Reading a nanobody interface on a NifU-family protein, one mutation at a time

How does a small binding domain hold on to a helical surface where greasy side chains sit among many acidic ones? The nonpolar patches call for shape and bulk, the acids call for positive charge or hydrogen-bonding groups, and a side chain that suits one may be wasted on its neighbour. That is the problem posed by this site on a bacterial protein of the NifU family, whose members help assemble iron-sulfur clusters. The binder is a nanobody, a single antibody domain that makes contact mainly through three loops, CDR1, CDR2 and CDR3.

Every structure and every binding effect described here is computed by a model; none has been measured in a laboratory.

Target sequence: MIDDLRELYQEVILDHGKNPRNFRHPDDANREAKGENPMCGDRFMVYLTLKDGVVDDVAFQGRGCAISTASASMMTELVHGKTAEEAETLFHAFHELCTQDEPDIPEGVDDETMEKLMVMSGVRQFPVRVKCATLAWHAMNAALHGEATASSDQY
Starting nanobody sequence: QVQLQESGGGLVQAGGSLRLSCAASGNTSRTFVMGWYRQAPGKEREFVASIMRSGYAAYADSVKGRFTISRDNAKNTVYLQMNSLKPEDTAVYYCAVYSLRRYYYYDLEQYWGQGTQVTVSS

Predicted complex (target, then binder):
């Protein structure tokens, strides 16, 4: 990782950690799932409003470290307006970036989305941070599939 | 390939200001991060500032509060506004960009300009 990328990523993480976007409990969500990380005690609820297979609204609440909160915040911005299939594709792309030296990223991820996904990619060096960074995404994916819980203890 | 052209260097008195520009051309569709480095005689090249397409910026401690980086995404151009210049800022300033290499598993490739001289006199 180039040193200036590290500092840029820290600025993004600080902003989203301190000023999380879509940090709310929506009145009309039709999907929700809880993500828990037993190792650090992070707990998030992710709320989705799916309309005709599209994520019309996405929000989250809960408690977590700066890494997990920033990742949840960025996730809500990235998946808003996506189809359920596109949102799941973004989850897998992000997971690849966080866990693989040579990530397999599908075609069709736009440049602005890719830039944001890469912000968190430095967590790959620290397995505990990978669990923090992916927790809200696991919960989002569980919510897409109608599952009530997700846990990052698999990692 | 990405080509970089810097401009705006020159001679200025201490306390003065300069604005550097760097235009990227060629295959710029994946130019995520643009930035500035500098190299004084007998020293290693050092980071000055960088900026994402989204506008998030980072600065070396030695220039915080004096230098401002900005970019125009439509023109693929990065700027460095340098205020309150000191003799210690004298260096060749290099534009750098980081582009995603699609054929190399979304790894970043770094491109450099030729450099522009900034000289700050006492």
């Amino acid at each position: 990782m180039i040193d200036d990328l590290r500092e840029l990523y820290q600025e993004v993480i600080l902003d989203h950690g301190k000023n999380p976007r879509n940090f709310r409990h929506p009145d009309d969500a039709n999907r929700e799932a809880k993500g828990e990380n037993p190792m650090c005690g992070d707990r998030f609820m992710v709320y989705l409003t799916l309309k005709d297979g599209v994520v019309d609204d996405v929000a989250f609440q809960g408690r977590g470290c700066a890494i997990s909160t920033a990742s949840a915040s960025m996730m809500t911005e990235l998946v808003h307006g996506k189809t359920a299939e596109e949102a799941e594709t973004l989850f897998h792309a992000f997971h690849e970036l966080c866990t693989q030296d040579e990530p397999d990223i599908p075609e069709g991820v736009d440049d602005e989305t890719m830039e944001k996904l890469m912000v968190m990619s430095g967590v790959r060096q620290f397995p505990v941070r990978v669990k923090c960074a992916t927790l809200a995404w696991h919960a989002m994916n569980a919510a897409l599939h109608g599952e009530a819980t997700a846990s990052s203890d698999q990692y | 390939q990405v080509q970089l052209q810097e401009s705006g260097g020159g001679l200025v008195q201490a306390g003065g200001s300069l604005r550097l520009s760097c235009a990227a051309s060629g295959n710029t569709s994946r130019t995520f991060v643009m930035g500035w480095y500098r190299q004084a005689p007998g020293k290693e090249r050092e980071f000055v500032a960088s900026i994402m397409r989204s506008g998030y910026a980072a600065y070396a401690d030695s220039v915080k509060g004096r230098f401002t980086i900005s970019r125009d995404n439509a023109k693929n151009t990065v700027y460095l506004q340098m205020n309150s210049l000191k003799p210690e800022d004298t260096a060749v300033y290099y534009c750098a960009v980081y582009s995603l290499r699609r054929y190399y598993y979304y790894d970043l490739e770094q491109y450099w300009g030729q450099g522009t001289q900034v000289t700050v006199s006492s």

Residues are numbered sequentially along each chain, not by an antibody scheme. Each variant is compared with the reference, the best design so far, which at first is the starting nanobody. Try to answer each question before reading on.

Start in CDR2 with Ala57, which makes only light contact with the target's Leu8 and Glu11. How would you characterise the impact of A57T on the bound state?

Prediction: the bound state is stabilised, and the mutation is carried forward. Thr57 grazes the same two target residues, while Ser54 of the binder loses a backbone hydrogen bond to the target's Glu115. The listed contacts therefore do not explain the gain.

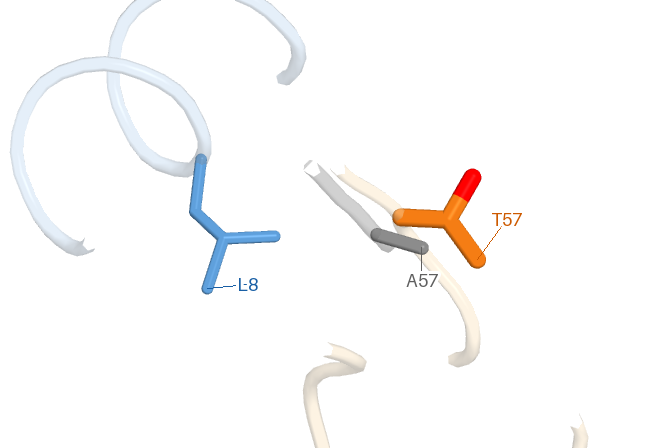
Close-up of A57T with the target's Leu8, showing the old side chain in gray, the new one in orange and the target in blue. Only one of the repeated predictions is pictured each time, with dashes for its possible hydrogen bonds; the text goes by what most predictions agree on, which may be fewer bonds.

Leu100 is in CDR3, where it packs against the target's Met118. Does L100E make the binder bind the target better?

Prediction: no, it binds worse, so the reference stays as it was. Glu100 still packs on Met118, but the modelled pose shifts and Tyr98 loses its hydrogen bond to the target's Asp4. New contacts from Met52, Arg53 and Ser54 do not make up for this. A likely reason is that a negative charge is a poor match for a nonpolar methionine on an acid-rich surface.

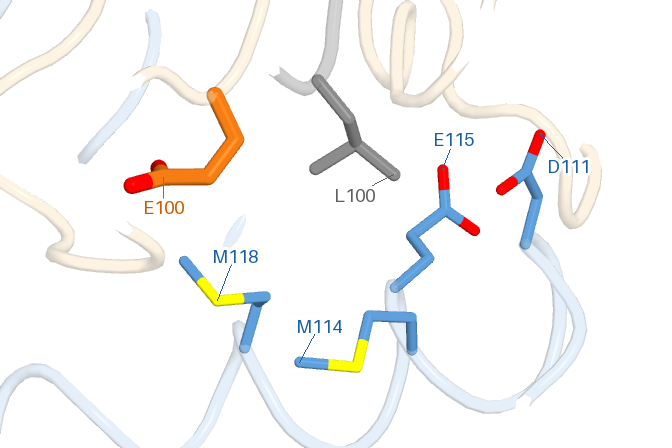
Close-up of L100E with the target's Asp111, Met114, Glu115 and Met118.

Ala58 is a CDR2 residue whose small side chain packs on the target's Glu7 and Leu8. How would A58L change the binder's engagement with the target?

Prediction: it strengthens engagement, and the mutation joins the reference. Leu58 keeps both contacts and adds Asp4. Elsewhere, Tyr37 now packs on the target's Met1, Met52 on Tyr9 and Arg53 on Asp111. The larger nonpolar side chain probably helps by covering more of the surface around Leu8.

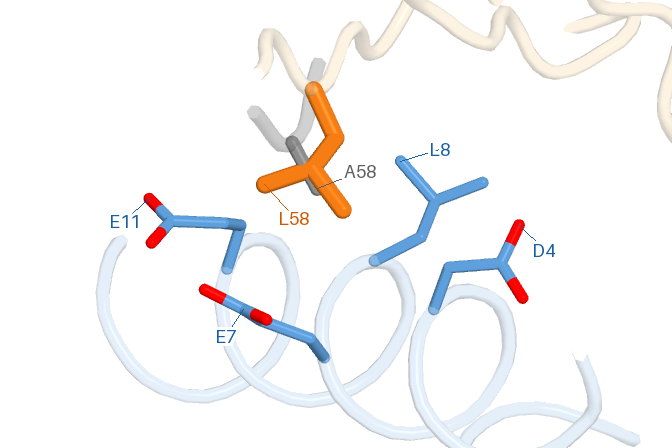
Close-up of A58L with the target's Asp4, Glu7, Leu8 and Glu11.

Tyr105, in CDR3, lies close to the target's Asp101 without packing firmly on it. Is Y105F, which removes only a hydroxyl group, a favourable change for binding the target?

Prediction: neutral, neither favourable nor harmful; the reference is kept. Phe105 packs on the target's Glu102 instead. The old hydroxyl made no listed hydrogen bond, which may be why its loss costs little.

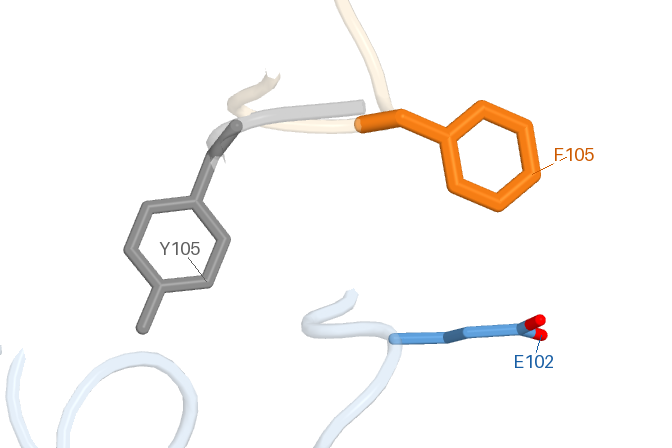
Close-up of Y105F with the target's Glu102, the old binder laid onto the new pose.

Its CDR3 neighbour Tyr104 brushes the target's Glu102. Should Y104W be prioritized when choosing which binders to make?

Prediction: there is no particular reason to; computed binding is about unchanged, and the reference stands. Trp104 lightly touches the target's Pro103 and Ile105, while Phe32 in CDR1 stops packing on Met118. One loose contact has been exchanged for others, so the larger aromatic ring seems to find little extra to hold.

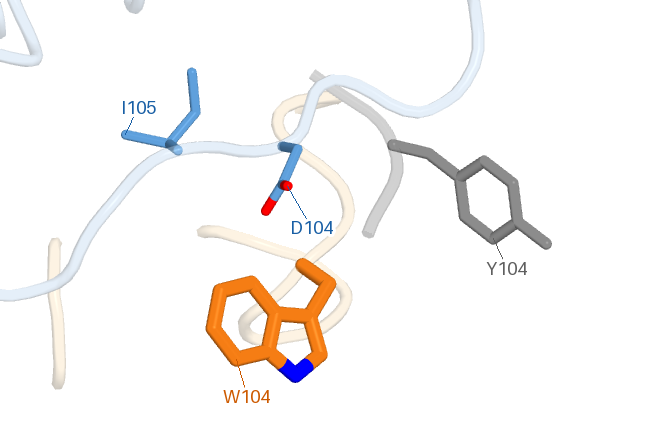
Close-up of Y104W with the target's Asp104 and Ile105, the old binder laid onto the new pose.

Val33 sits in CDR1 and packs on two target leucines, Leu5 and Leu8. Is V33P bad news for binding?

Prediction: no, good news; binding is expected to rise, and the reference now includes the mutation. Pro33 packs on the same leucines. The new contacts belong to Arg30: its side chain hydrogen-bonds to the backbone of the target's Val109 and packs on Met114, and its own backbone hydrogen-bonds to Asp111. Proline restricts the backbone, so it may favour a loop shape that suits Arg30.

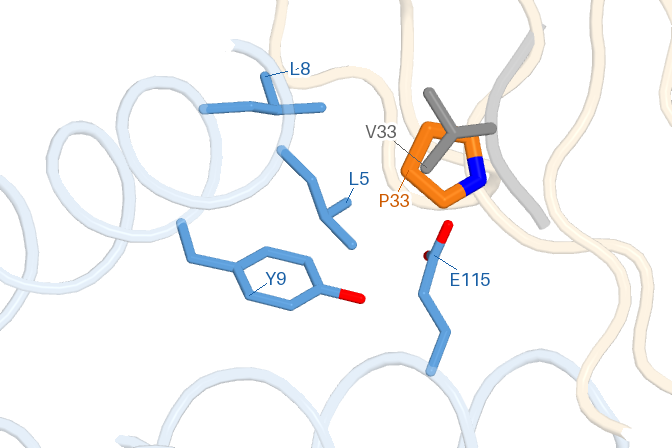
Close-up of V33P with the target's Leu5, Leu8, Tyr9 and Glu115.

In this new reference, Tyr105 packs on the target's Arg6, Ser121 and Gly122. That makes Y105F worth asking about again: how would you characterise its impact on the bound state this time?

Prediction: the bound state is essentially unaltered, and the reference does not change. Phe105 packs on Leu5, Arg6 and Tyr9. As before, the aromatic ring finds a place to rest and the hydroxyl appears dispensable.

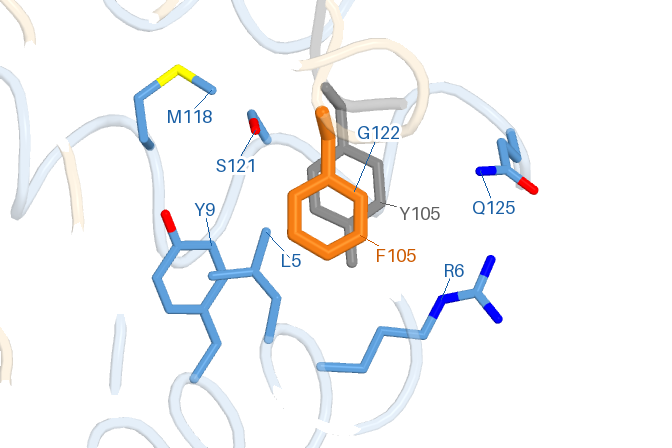
Close-up of Y105F with the target's Leu5, Arg6, Tyr9, Met118, Ser121, Gly122 and Gln125.

Leu58 packs on the target's Asp4, Glu7 and Leu8. L58A returns this position to the alanine of the starting design. Does it make the binder bind the target better?

Prediction: no, it binds far worse, and the reference keeps its leucine. Ala58 still packs on Glu7 and Leu8 but no longer reaches Asp4. The smaller side chain offers less nonpolar surface, which fits the direction of the change, though one lost contact hardly accounts for its size.

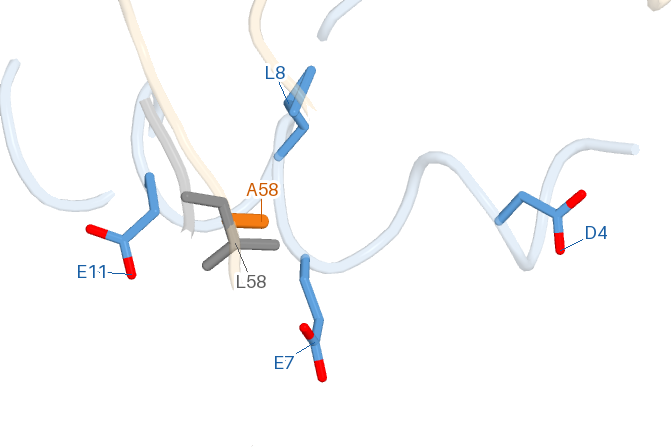
Close-up of L58A with the target's Asp4, Glu7, Leu8 and Glu11.

Tyr106, further along CDR3, makes slight contact with the target's Arg124. How would Y106F change the binder's engagement with the target?

Prediction: it leaves engagement about unchanged, and the reference carries on as before. Phe106 packs on both Ser121 and Arg124 of the target. The added packing may simply be too peripheral to matter.

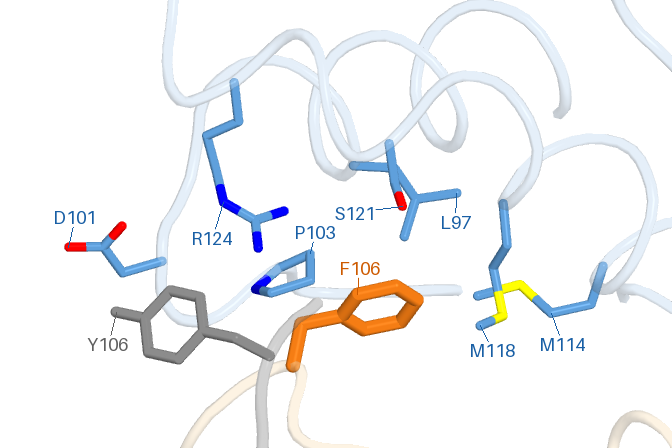
Close-up of Y106F with the target's Leu97, Asp101, Pro103, Met114, Met118, Ser121 and Arg124, the old binder laid onto the new pose.

Arg102 in CDR3 hovers near two target acids, Asp101 and Glu102, in loose contact with each. Is R102Y a favourable change for binding the target?

Prediction: no, unfavourable; the reference keeps its arginine. Tyr102 has no lasting contact with the target. Giving up a positive charge near two negative ones is a plausible cause, even though the original contact was weak.

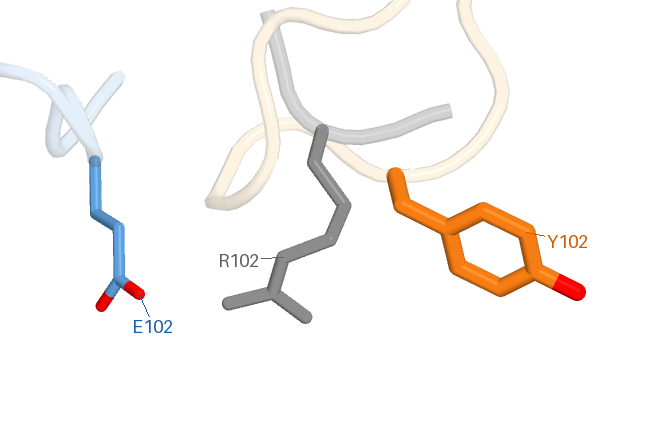
Close-up of R102Y with the target's Glu102.

Phe32 in CDR1 packs on the target's Met114 and Glu115. F32A removes the whole aromatic ring. Should it be prioritized when choosing which binders to make?

Prediction: no particular reason; computed binding is about the same, and the reference stays put. Ala32 packs only on Glu115. In exchange, Tyr37 packs on the target's Asp4, Arg53 forms a salt bridge with Asp111, and Leu100 packs on Glu115. These gains may offset the lost ring.

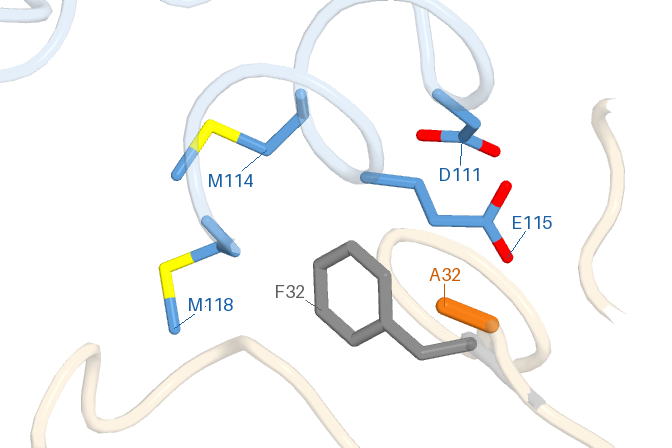
Close-up of F32A with the target's Asp111, Met114, Glu115 and Met118.

Ser50, at the start of CDR2, only skims the target's Leu8. Is S50T bad news for binding?

Prediction: no, it is neutral news, and the reference is retained. Thr50 packs more firmly on Leu8 and Tyr106 packs on the target's Gln125, but Met52 loses its packing on Tyr9. The extra methyl group's gain and the loss nearby may roughly cancel.

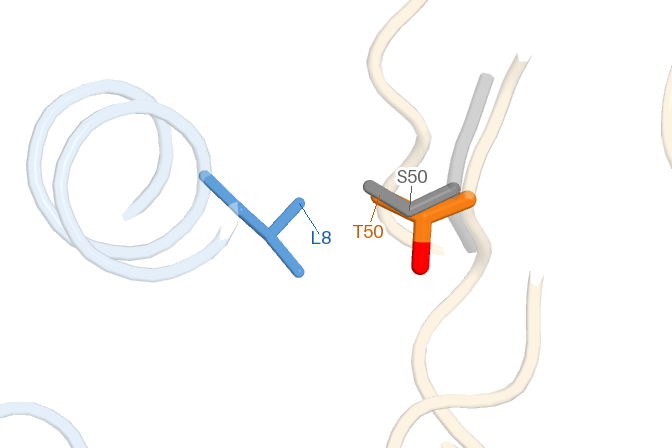
Close-up of S50T with the target's Leu8.

Tyr56 in CDR2 does two jobs: it packs on the target's Val12 and Asp15, and it hydrogen-bonds to Asp15 and His16. How would you characterise the impact of Y56S on the bound state?

Prediction: the bound state is destabilised, so the tyrosine stays in the reference. Ser56 makes only faint contact with Leu8 and Val12. Tyr37 gains packing on the target's Asp4 and Ser54 on Glu112, without rescuing the design. Serine is polar but small, and probably cannot replace either the ring or its hydrogen bonds.

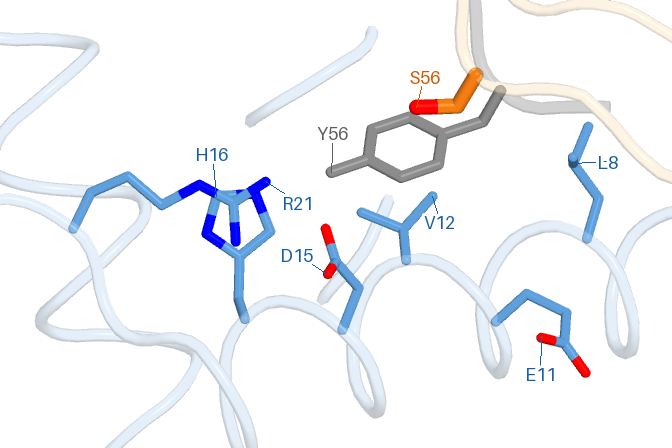
Close-up of Y56S with the target's Leu8, Glu11, Val12, Asp15, His16 and Arg21.

Leu108, late in CDR3, packs on the target's Leu5. Does L108Y make the binder bind the target better?

Prediction: yes, binding goes up, and the reference takes on the mutation. Tyr108 still packs on Leu5 and adds a hydrogen bond to the target's Tyr9. Meanwhile Tyr37 packs on Asp4, and Arg53 packs on Glu112 and forms a salt bridge with Asp111. Tyrosine plausibly suits a spot that offers both a nonpolar and a polar partner.

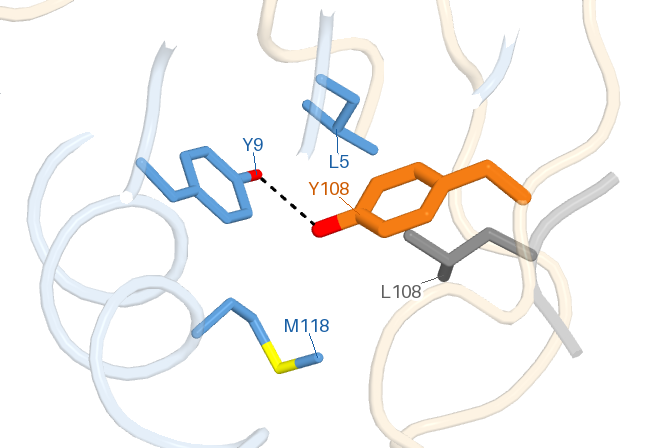
Close-up of L108Y with the target's Leu5, Tyr9 and Met118.

Tyr98 in CDR3 packs on the target's Met1, Ile2, Asp4 and Leu5. Its side chain also hydrogen-bonds to Asp4 and to the backbone of Met1 and Ile2. How would Y98T change the binder's engagement with the target?

Prediction: it weakens engagement, and the reference keeps Tyr98. Thr98 has just a passing contact with Leu5. Tyr37 and Arg53 lose the contacts they had gained with L108Y, while Tyr103 and Tyr106 pick up new ones with Met118 and Gln125. Threonine is probably too small to replace tyrosine's packing and hydrogen bonds together.

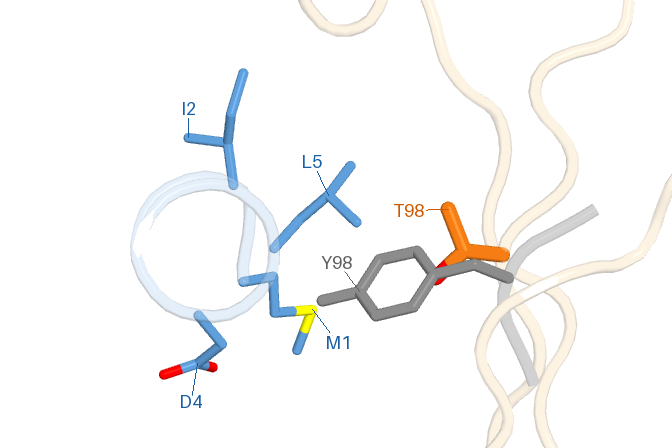
Close-up of Y98T with the target's Met1, Ile2, Asp4 and Leu5.

Back in CDR2, Tyr56 now hydrogen-bonds to the target's Arg21 as well as to Asp15 and His16, and still packs on Val12 and Asp15. Is Y56E a favourable change for binding the target?

Prediction: neutral, neither favourable nor harmful, and the reference is unchanged. Glu56 packs on Val12 and forms a salt bridge with the target's Lys116, while Met52 trades packing on Val12 for Val119. The new charge pairing may compensate for the lost hydrogen bonds, which serine could not do.

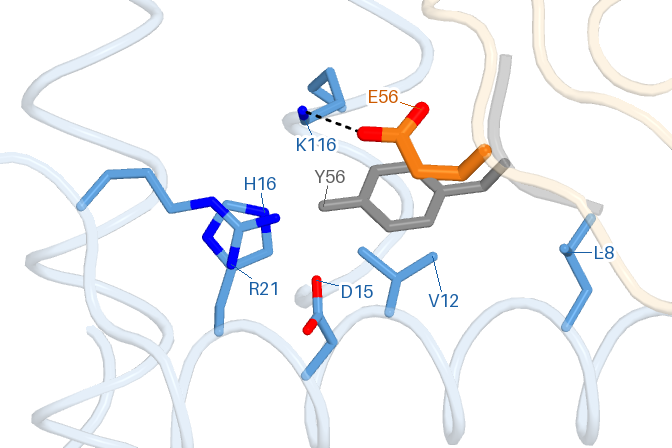
Close-up of Y56E with the target's Leu8, Val12, Asp15, His16, Arg21 and Lys116.

The overall best design is therefore the reference carrying A57T, A58L, V33P and L108Y. It is predicted to bind far better than the starting nanobody, through an interface the model places with confidence.

Final nanobody sequence: QVQLQESGGGLVQAGGSLRLSCAASGNTSRTFPMGWYRQAPGKEREFVASIMRSGYTLYADSVKGRFTISRDNAKNTVYLQMNSLKPEDTAVYYCAVYSLRRYYYYDYEQYWGQGTQVTVSS

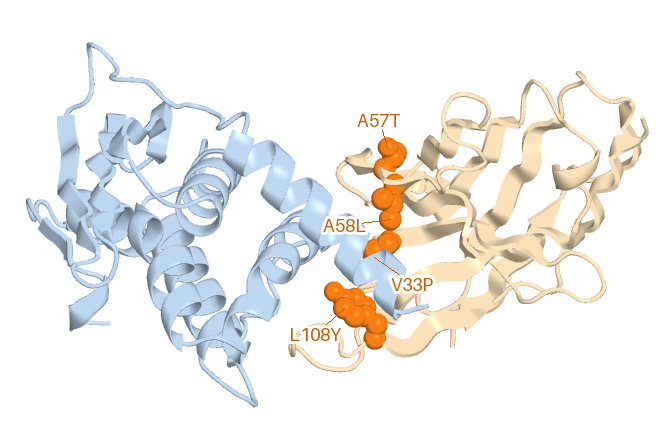
The whole final complex, with the target in pale blue, the binder in pale orange and the side chains that differ from the start as orange spheres.

What does this target want from a binder? The predictions favor a nonpolar side chain with some bulk at position 58, against the target's Leu8: leucine beats alanine in both directions tested. They favor tyrosine at 98, where packing and hydrogen bonds combine near the target's first residues, and at 108, beside Leu5 and Tyr9. Position 56 needs reach and a polar group: tyrosine serves, glutamate is tolerated, and serine falls short. Proline at 33 and threonine at 57 are also favored, the latter without a clear reason in the contacts.

Around the target's acids, arginine looks well placed. Arg102 is backed by a variant; Arg30 and Arg53 are supported only by their modelled contacts with Asp111. The predictions advise against glutamate at 100, beside Met118, and against trimming the side chains at 56, 58 and 98. Positions 32, 50, 104, 105 and 106 tolerate the mutations tried, so they seem less promising places to seek large gains.